The target is a DUF4296 domain-containing protein from Brumimicrobium.

Target sequence: MKKLMYLLMGSIYLLLGACSYQFDKQSAPDDLIPKDTFTLLLHEVMIVESYFKHQQSNVKAYSESLPEAILPIFEKYNVDSSRYASSMNYYSSRQEELIEIYSQIQDSLTLNTVEFE

Starting minibinder: SLNLSPEERRDAYILLGFLFRRALFAQDPELKERFKAELRERILELRDVIEEDIARKARENGLSPEEVARLIEEFEEALENDPREVVENFILP

This is the structural model for those sequences.
């Protein structure tokens, strides 16, 4: 779990040559989606992703279709694409929060393990 | 090369999934290309881990050495073309 993340972070840190390990974590945006809400929203987005993964293997077409297909999800949670993007950037910069969010989603999905093949 | 436990590999793949979504949903073309480049760098750091995982799964499913080599080649081609293809085809279940 933490070994790979430490190796990735440690590698970058060594290249920069700093004496103390500082994670340049992004400041929380003013419009941050609360973690529990973001987790639910991302869960629904991942369900739609699963549909599109089975329908398309062309990432360009997929990347154009998926954002439009998730607009109803954004409406449901009263968020827009800008707020989603800033929240995604924030949570993706924080390894502990990232892993916790995914863990909650995986626990909720029947699709969350490699043993389901 | 990195020697990761299955749990460490899972956590690394979760990170790649988040970076994939960040690169997928960026609206600004310049930002999208930057996020794709960052995703490519993270995949390169994990290249040996991913190739080993591809080969192991392919062998477990009875693929020939030639078929395994073809999958590795597809992974490498995807990495050069668009790193989001790597995540979609080889990382996400």
């Amino acid at each position: 779990m933490k070994k790979l993340m430490y190796l990735l972070m440690g590698s970058i840190y060594l290249l920069l040559g700093a004496c103390s390990y500082q994670f340049d974590k992004q400041s929380a945006p003013d419009d941050l989606i609360p973690k529990d809400t973001f987790t639910l929203l991302l869960h629904e987005v991942m369900i739609v992703e699963s549909y599109f993964k089975h329908q398309q293997s062309n990432v360009k077409a997929y990347s154009e279709s998926l954002p439009e297909a998730i607009l109803p999800i954004f409406e449901k949670y009263n968020v827009d694409s800008s707020r989603y993007a800033s929240s995604m950037n924030y949570y993706s910069s924080r390894q502990e929060e990232l892993i916790e969010i995914y863990s909650q989603i995986q626990d909720s999905l029947t699709l969350n393990t490699v043993e389901f093949e | 090369s990195l020697n990761l436990s299955p749990e460490e590999r899972r956590d690394a793949y979760i990170l790649l999934g988040f970076l994939f979504r960040r690169a997928l949903f960026a609206q600004d073309p310049e930002l999208k290309e930057r996020f794709k480049a960052e995703l490519r760098e993270r995949i390169l750091e994990l290249r040996d881990v991913i190739e080993e995982d591809i080969a192991r799964k392919a062998r477990e499913n009875g693929l020939s050495p030639e078929e395994v080599a073809r999958l590795i080649e597809e992974f490498e081609e995807a990495l050069e073309n668009d790193p989001r293809e790597v995540v979609e085809n080889f990382i996400l279940p």

Every structure here is a computer model, and every effect on binding is predicted by scoring the modelled interface rather than measured.

The first mutant combines E8A and I14R in the binder's helix 1. E8 has no lasting contact with the target, while I14 rests against target L98, I99 and Y102. The mutant scores below the starting design, which remains the current lead. No reliable binding arrangement emerges. A charged arginine probably suits that hydrophobic patch poorly, although its effect cannot be separated from that of E8A.

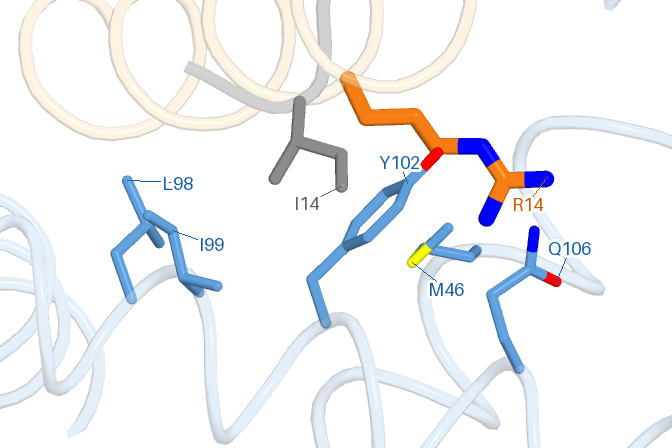
Binder swap I14R near target L98, I99 and Y102, with the old side chain in gray, the new one in orange and target residues in blue. These views use one predicted model apiece and draw its polar contacts as dashes; only those that persist from model to model count as bonds in the text.

F25L changes a helix 1 ring that lies against target V45, L66, P67, I70 and Y84, and L92A changes a loop residue whose backbone hydrogen-bonds to target K53. The score is essentially level, and the swaps are not kept. In a shifted pose, L25 retains target V45, L66 and I70, while A92 loses its contact. New packing elsewhere, including binder Y13 against target F116, may offset these losses.

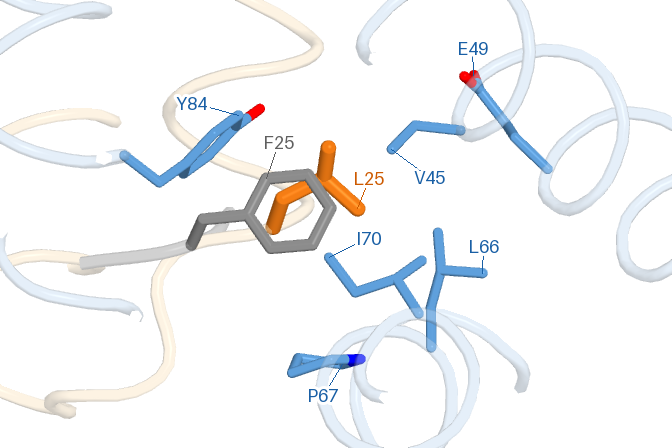
Binder swap F25L among target V45, L66, P67, I70 and Y84.

Next come L15E in helix 1 and R84S in helix 4. L15 only grazes target S92 and L98, and R84 leans on target V59. This mutant scores above the starting design and becomes the current lead, carrying both swaps forward. The binder shifts: E15 brushes target L98, S84 has no steady partner, binder Q27 reaches target S82, and binder F25 leaves target V45. A polar residue may suit the edge position 15, but the contacts do not clearly explain the gain.

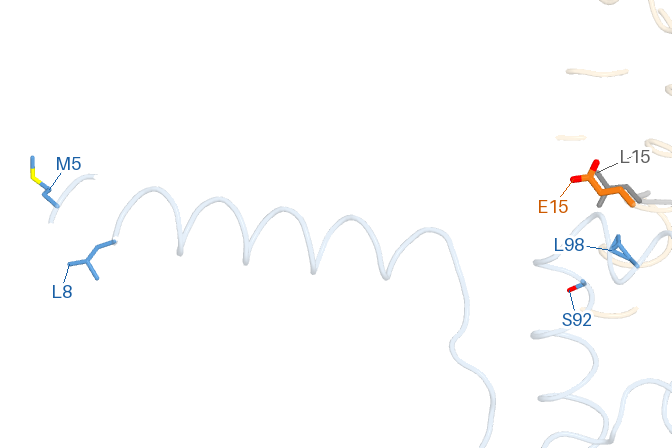
Binder swap L15E beside target S92 and L98.

I14V and R22A both shorten helix 1 side chains. In the current lead, I14 touches target I99 and Y102, and R22 lies against target N89 and hydrogen-bonds to it. By the score, the pair is far inferior, and the binder cannot be placed with confidence. Valine offers less hydrophobic surface and alanine has no side-chain hydrogen bond donor, so either could be responsible.

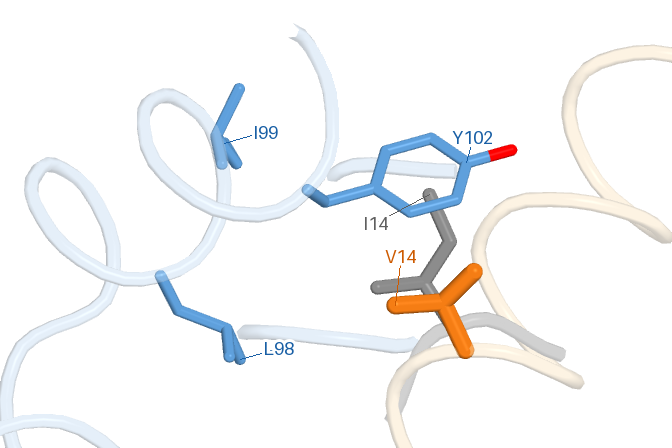
Binder swap I14V with target L98, I99 and Y102.

R22A appears again, now with F20Y, which adds a hydroxyl to the helix 1 ring that contacts target Y62. The mutant scores far below the current lead and has no dependable docked structure. Losing the arginine's bond to target N89 is a plausible cause shared with the previous mutant, though R22A is never tested alone.

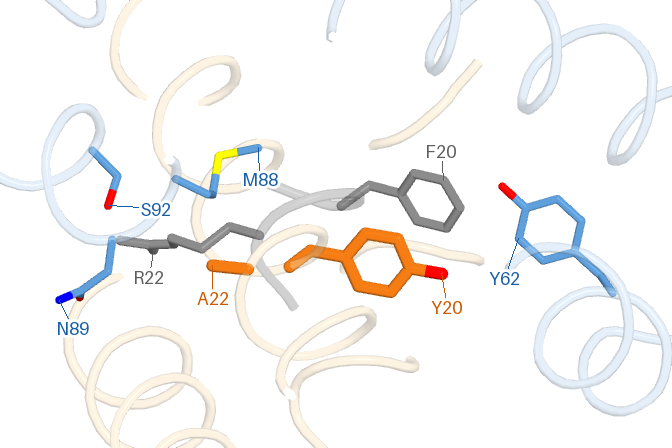
Binder swaps R22A and F20Y near target Y62 and N89.

R21V replaces a helix 1 arginine that lies along target M46 and M88 and forms a salt bridge with target E49. Its companion, N61L, alters a helix 2 residue with no regular target contact. The result falls far below the current lead, and the binding geometry is uncertain. Valine has neither the charge nor the reach for the salt bridge, which makes it the likelier cause.

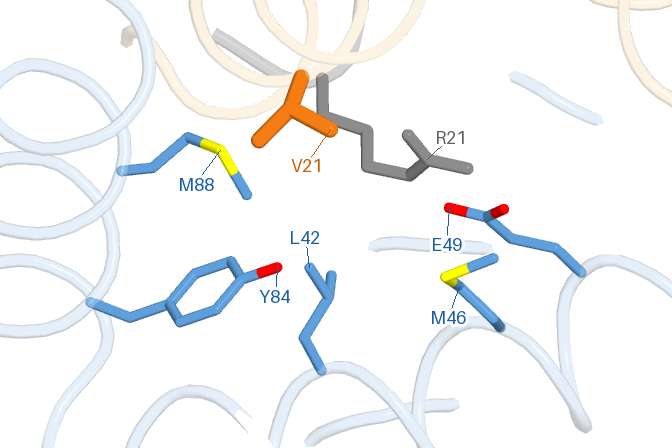
Binder swap R21V, overlaid on the earlier design's pose, with target M46, E49 and M88.

Another mutant puts glutamine at the same salt-bridging position, R21Q, and adds Q27E at a loop residue that touches target S81 and S82. It is far inferior by the score, with no trustworthy placement. Glutamine can donate hydrogen bonds but is neutral and shorter than arginine, so polarity alone may not satisfy target E49. The new charge at binder position 27 could also contribute.

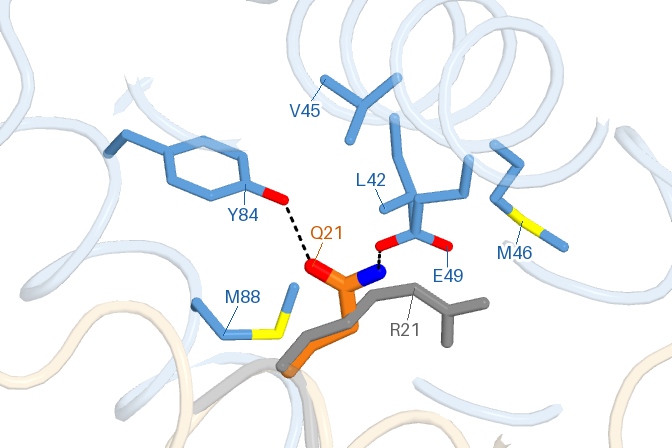
Binder swap R21Q near target M46, E49 and M88.

R21Y puts an aromatic ring in place of that arginine, while L92H changes the loop residue whose backbone bonds to target K53. This pair also scores far below the current lead, and the complex is poorly defined. Bulk does not appear to substitute for arginine: like valine and glutamine, tyrosine offers target E49 no positive charge.

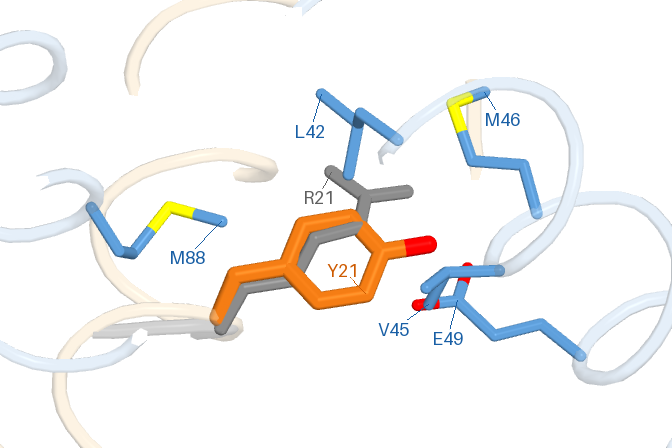
Binder swap R21Y, superimposed on the earlier design's pose, with target M46, E49 and M88.

E88F and P93Q lie near the binder's C terminus. E88, in helix 4, sits against target V59 and Y62, and the backbone of the terminal P93 hydrogen-bonds to target K53. The mutant scores far above the current lead and replaces it, so both swaps are kept. F88 contacts target K53, N58, V59 and Y62, while binder F20 gains target V59 and binder L24 gains target Y62. Binder positions 92 and 93 both lose their backbone bonds to target K53. A ring probably fits the valine, the tyrosine and the lysine's hydrocarbon stem better than a carboxylate does, although P93Q may share the credit.

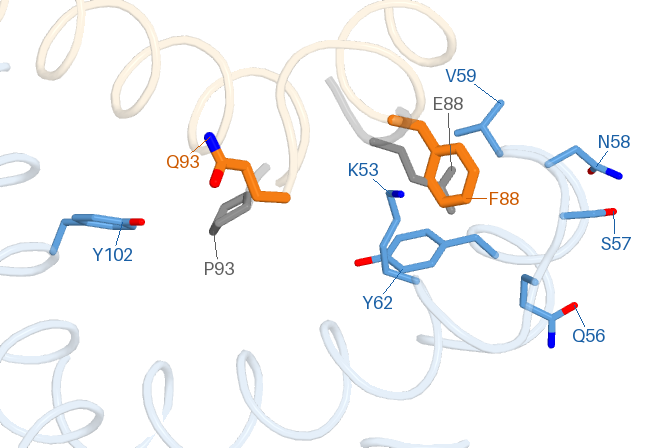
Binder swaps E88F and P93Q with target K53, N58, V59 and Y62.

Back in helix 1, I14L reshapes the side chain touching target I99 and Y102. F18K replaces a ring nestled among target L42, M88, S92, L98 and Y102, at a position whose backbone also bonds to that serine. The score drops far below that of the current lead, and no convincing pose is found. Burying lysine's charge in a largely nonpolar pocket is likely to be costly, and I14L may add to the penalty.

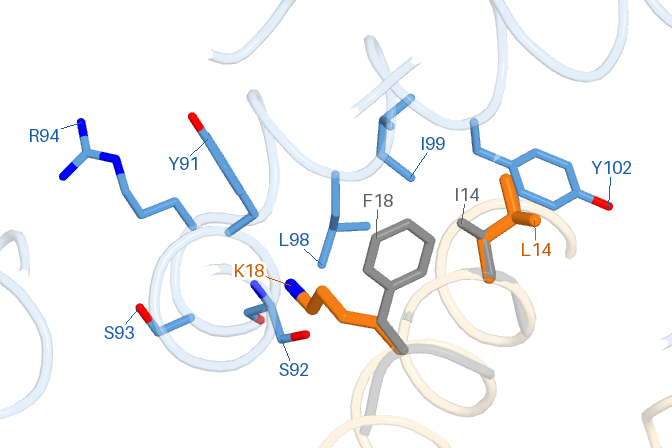
Binder swaps F18K and I14L, overlaid on the earlier design's pose, near target S92, L98, I99 and Y102.

I14W and Q27Y introduce large aromatic groups where the binder meets target I99 and Y102, and target S82, respectively. By the score, this mutant is inferior to the current lead. W14 keeps target Y102 but trades I99 for M46, and Y27 hydrogen-bonds to target S81. The pose moves, bringing binder D11 onto target Y102 and taking binder L24 off target Y62. Tryptophan may be too large for the original fit, and the added hydrogen bonds do not bring a net gain.

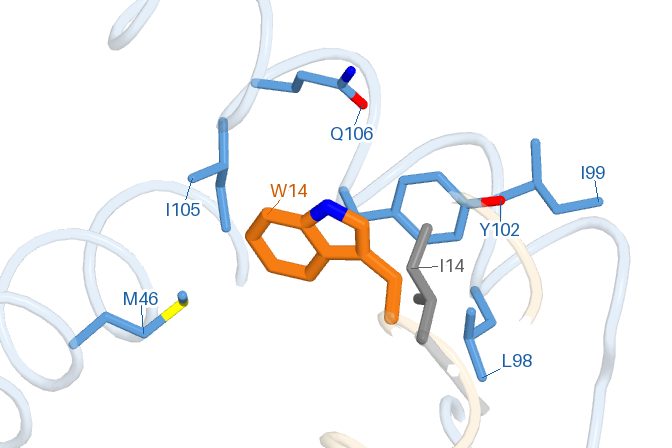
Binder swap I14W among target M46, I99 and Y102.

F18V shrinks the ring in the pocket around target L42 and Y102, and F88Y adds a hydroxyl to the ring against target K53, N58, V59 and Y62. Together they score far below the current lead. The binder shifts, and V18 keeps target M88, S92 and L98 but misses L42 and Y102. Y88 forms hydrogen bonds to the backbone of target F52 and K53. An underfilled pocket is a reasonable explanation, but the tyrosine cannot be assumed harmless.

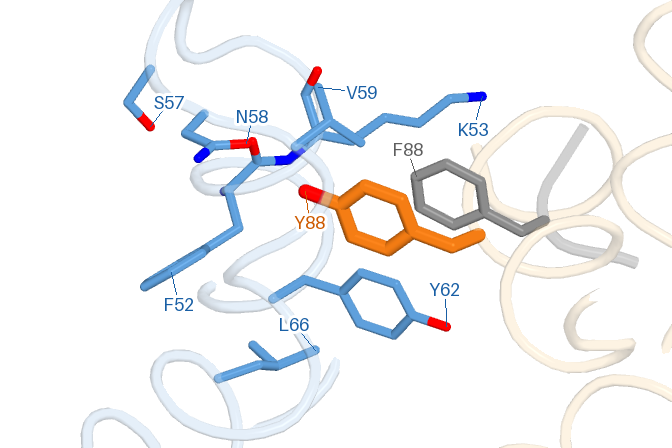
Binder swap F88Y with target F52, K53, V59 and Y62.

D11N and L19P both fall in helix 1, where D11 contacts target I99 and L19 only skims target S92. The mutant proves far inferior by the score, and its position on the target is unresolved. Proline lacks the backbone amide hydrogen that a helix needs, so it probably distorts the main binding helix even from a position with little contact.

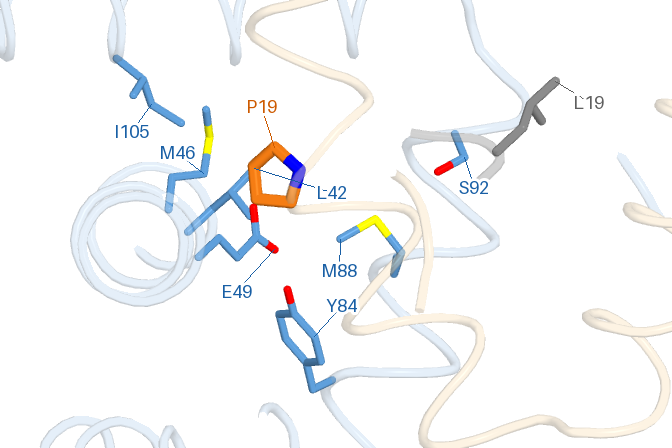
Binder swap L19P, placed on the earlier design's pose, with target L42, M88 and S92.

L19I changes that same lightly contacting leucine, and R22E reverses the charge of the residue that hydrogen-bonds to target N89. This combination scores far below the current lead. In an altered pose, I19 has no steady contact, and E22 still touches target N89 but without the hydrogen bond. Binder F35 also leaves that asparagine, while binder E15 gains a bond to target Q95. Like alanine, glutamate cannot replace arginine as a donor, which may account for the decline.

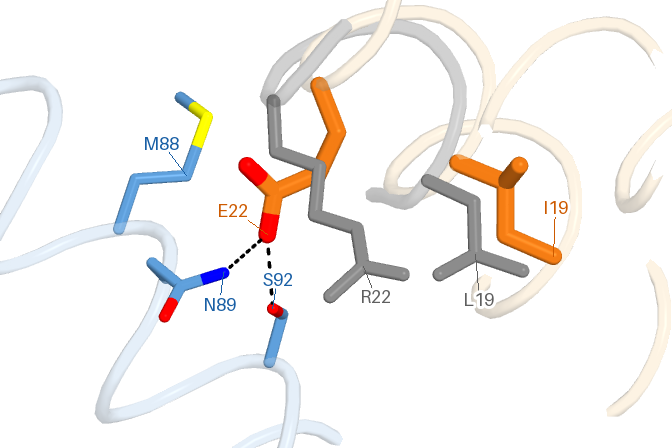
Binder swaps R22E and L19I beside target M88, N89 and S92.

R10Y and E15R alter helix 1 at the rim of the interface, where R10 lightly brushes target Y102 and S103, and E15 now rests on target L98. By the score, the mutant is greatly inferior. Y10 settles against target Y102, R15 makes only glancing contact with target Q95, and binder L24 loses target Y62. These modest changes do not readily explain so large a drop.

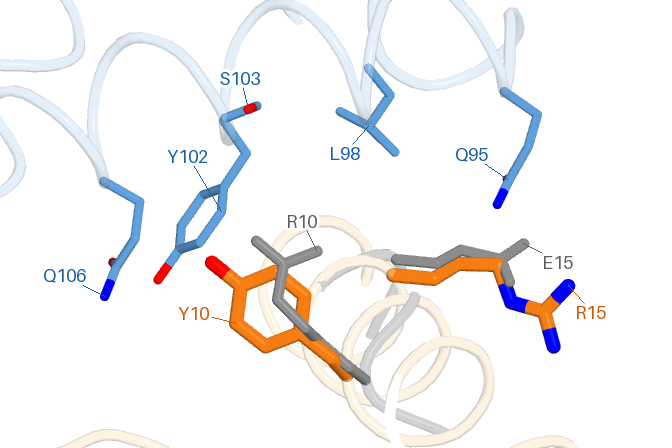
Binder swaps R10Y and E15R near target Q95, L98, Y102 and S103.

R22I removes the hydrogen bond donor facing target N89, and F88D replaces the ring against target V59 and Y62 with a short acid. The pair lands far below the current lead, without a reliable model of the complex. Both swaps plausibly mismatch their surroundings, since one offers hydrocarbon to a polar partner and the other offers charge to a largely nonpolar patch.

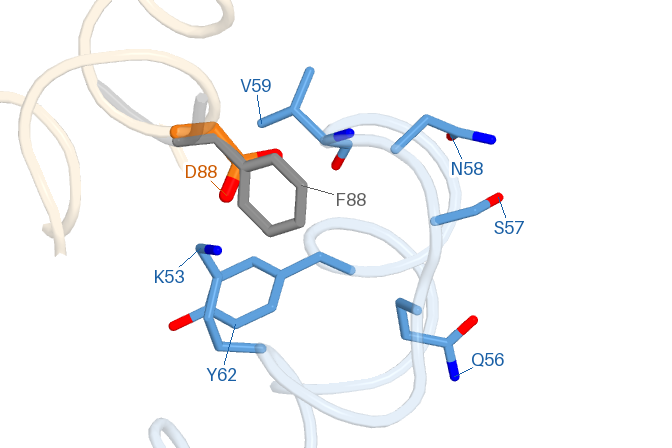
Binder swap F88D, overlaid on the earlier design's pose, with target K53, N58, V59 and Y62.

F20L and L24R change helix 1 residues that share target Y62, with F20 also touching target V59 and L24 touching target S63. The mutant scores far below the current lead. L20 loses steady contact, while R24 meets target L66 and forms a salt bridge with target E49. Binder R21 no longer packs against that glutamate, binder R22 loses its bond to target N89, and binder F25 leaves target L66. The new arginine seems to compete with its neighbours for partners they already had.

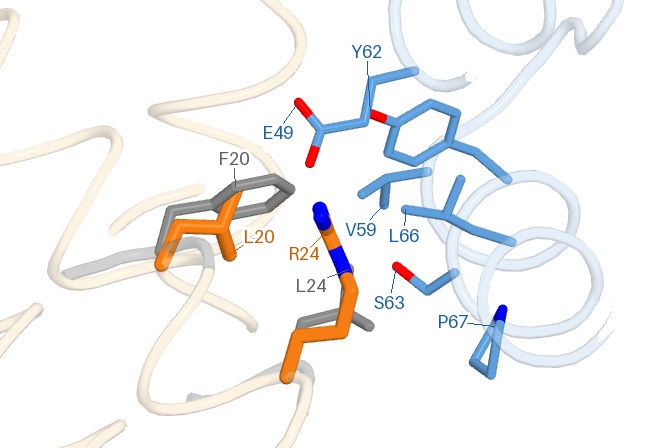
Binder swaps L24R and F20L among target E49, V59, Y62, S63 and L66.

Q27L and F88L place leucines at the loop contact with target S82 and at the helix 4 contact with target K53, N58, V59 and Y62. The outcome is far inferior by the score, and the mode of binding is unclear. Hydrophobicity alone may be insufficient at binder position 88, where a broad, flat ring can cover more surface. Losing the polar Q27 may matter too.

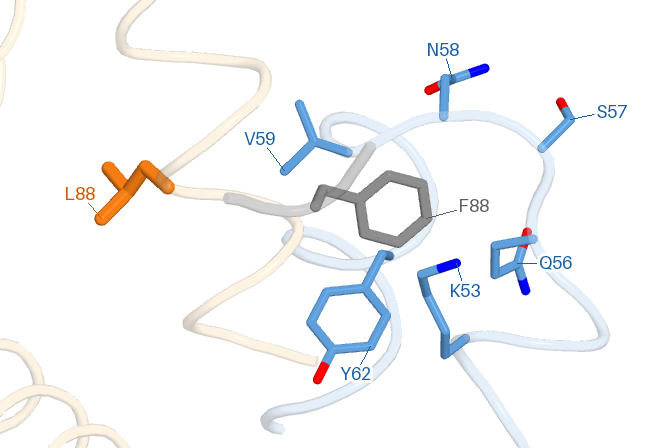
Binder swap F88L, superimposed on the earlier design's pose, with target K53, N58, V59 and Y62.

R21Q returns alongside F88R. In the current lead, R21 pairs with target E49 and touches target M88, while binder F88 covers the patch around target V59. This mutant scores far below the current lead and yields no credible docking. Glutamine cannot keep the salt bridge, and arginine at binder position 88 may be repelled by target K53.

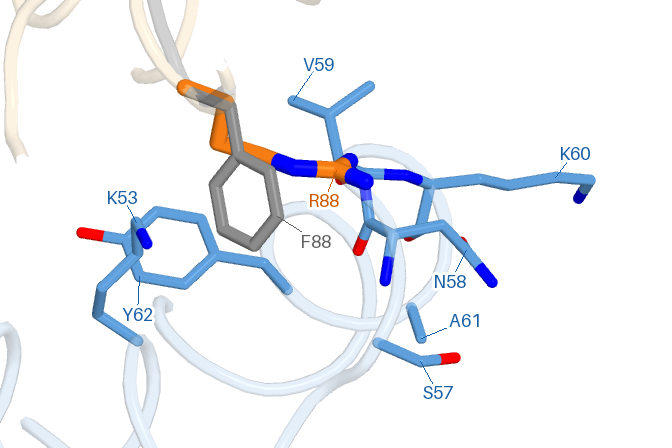
Binder swap F88R, placed on the earlier design's pose, near target K53, V59, K60 and Y62.

The best design overall carries L15E, R84S, E88F and P93Q. It scores far above the start, and its interface is predicted with confidence.

Final sequence: SLNLSPEERRDAYIELGFLFRRALFAQDPELKERFKAELRERILELRDVIEEDIARKARENGLSPEEVARLIEEFEEALENDPSEVVFNFILQ

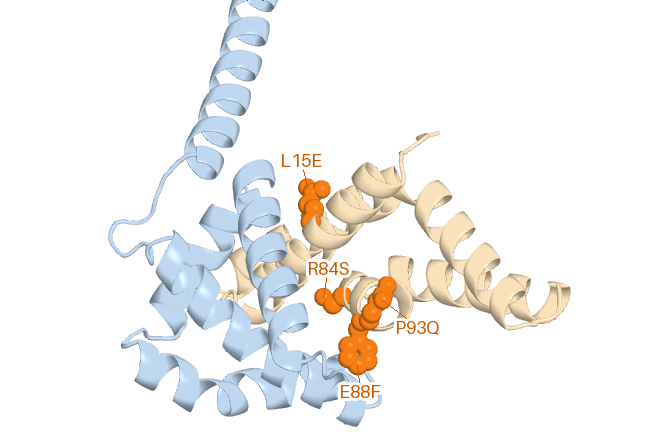
The whole final complex, with the target in pale blue, the binder in pale orange and side chains that differ from the start as orange spheres.

Against this target, the predictions favor an unbroken helix 1 that combines hydrophobic packing with well-placed arginines. Because the swaps come in pairs, each positional preference is an inference. Binder position 14 appears to suit isoleucine against target I99 and Y102, and position 18 a phenylalanine filling the pocket of target L42, M88, L98 and Y102. Binder R21 supplies the salt bridge to target E49, and binder R22 the hydrogen bond to target N89. Binder F20 and L24 cover target Y62, while position 25 offers a hydrophobic side chain to target L66 and I70, with leucine apparently tolerated.

On helix 4, the predictions favor phenylalanine at position 88, against target K53, N58, V59 and Y62, whereas the tail's backbone bonds to target K53 seem dispensable. They weigh against charge at binder positions 14, 18, 24 and 88, smaller side chains at 18 and 20, replacement of R21 or R22, and proline within the binding helix. A new hydrogen bond or salt bridge is not expected to strengthen binding if it comes at the expense of these contacts.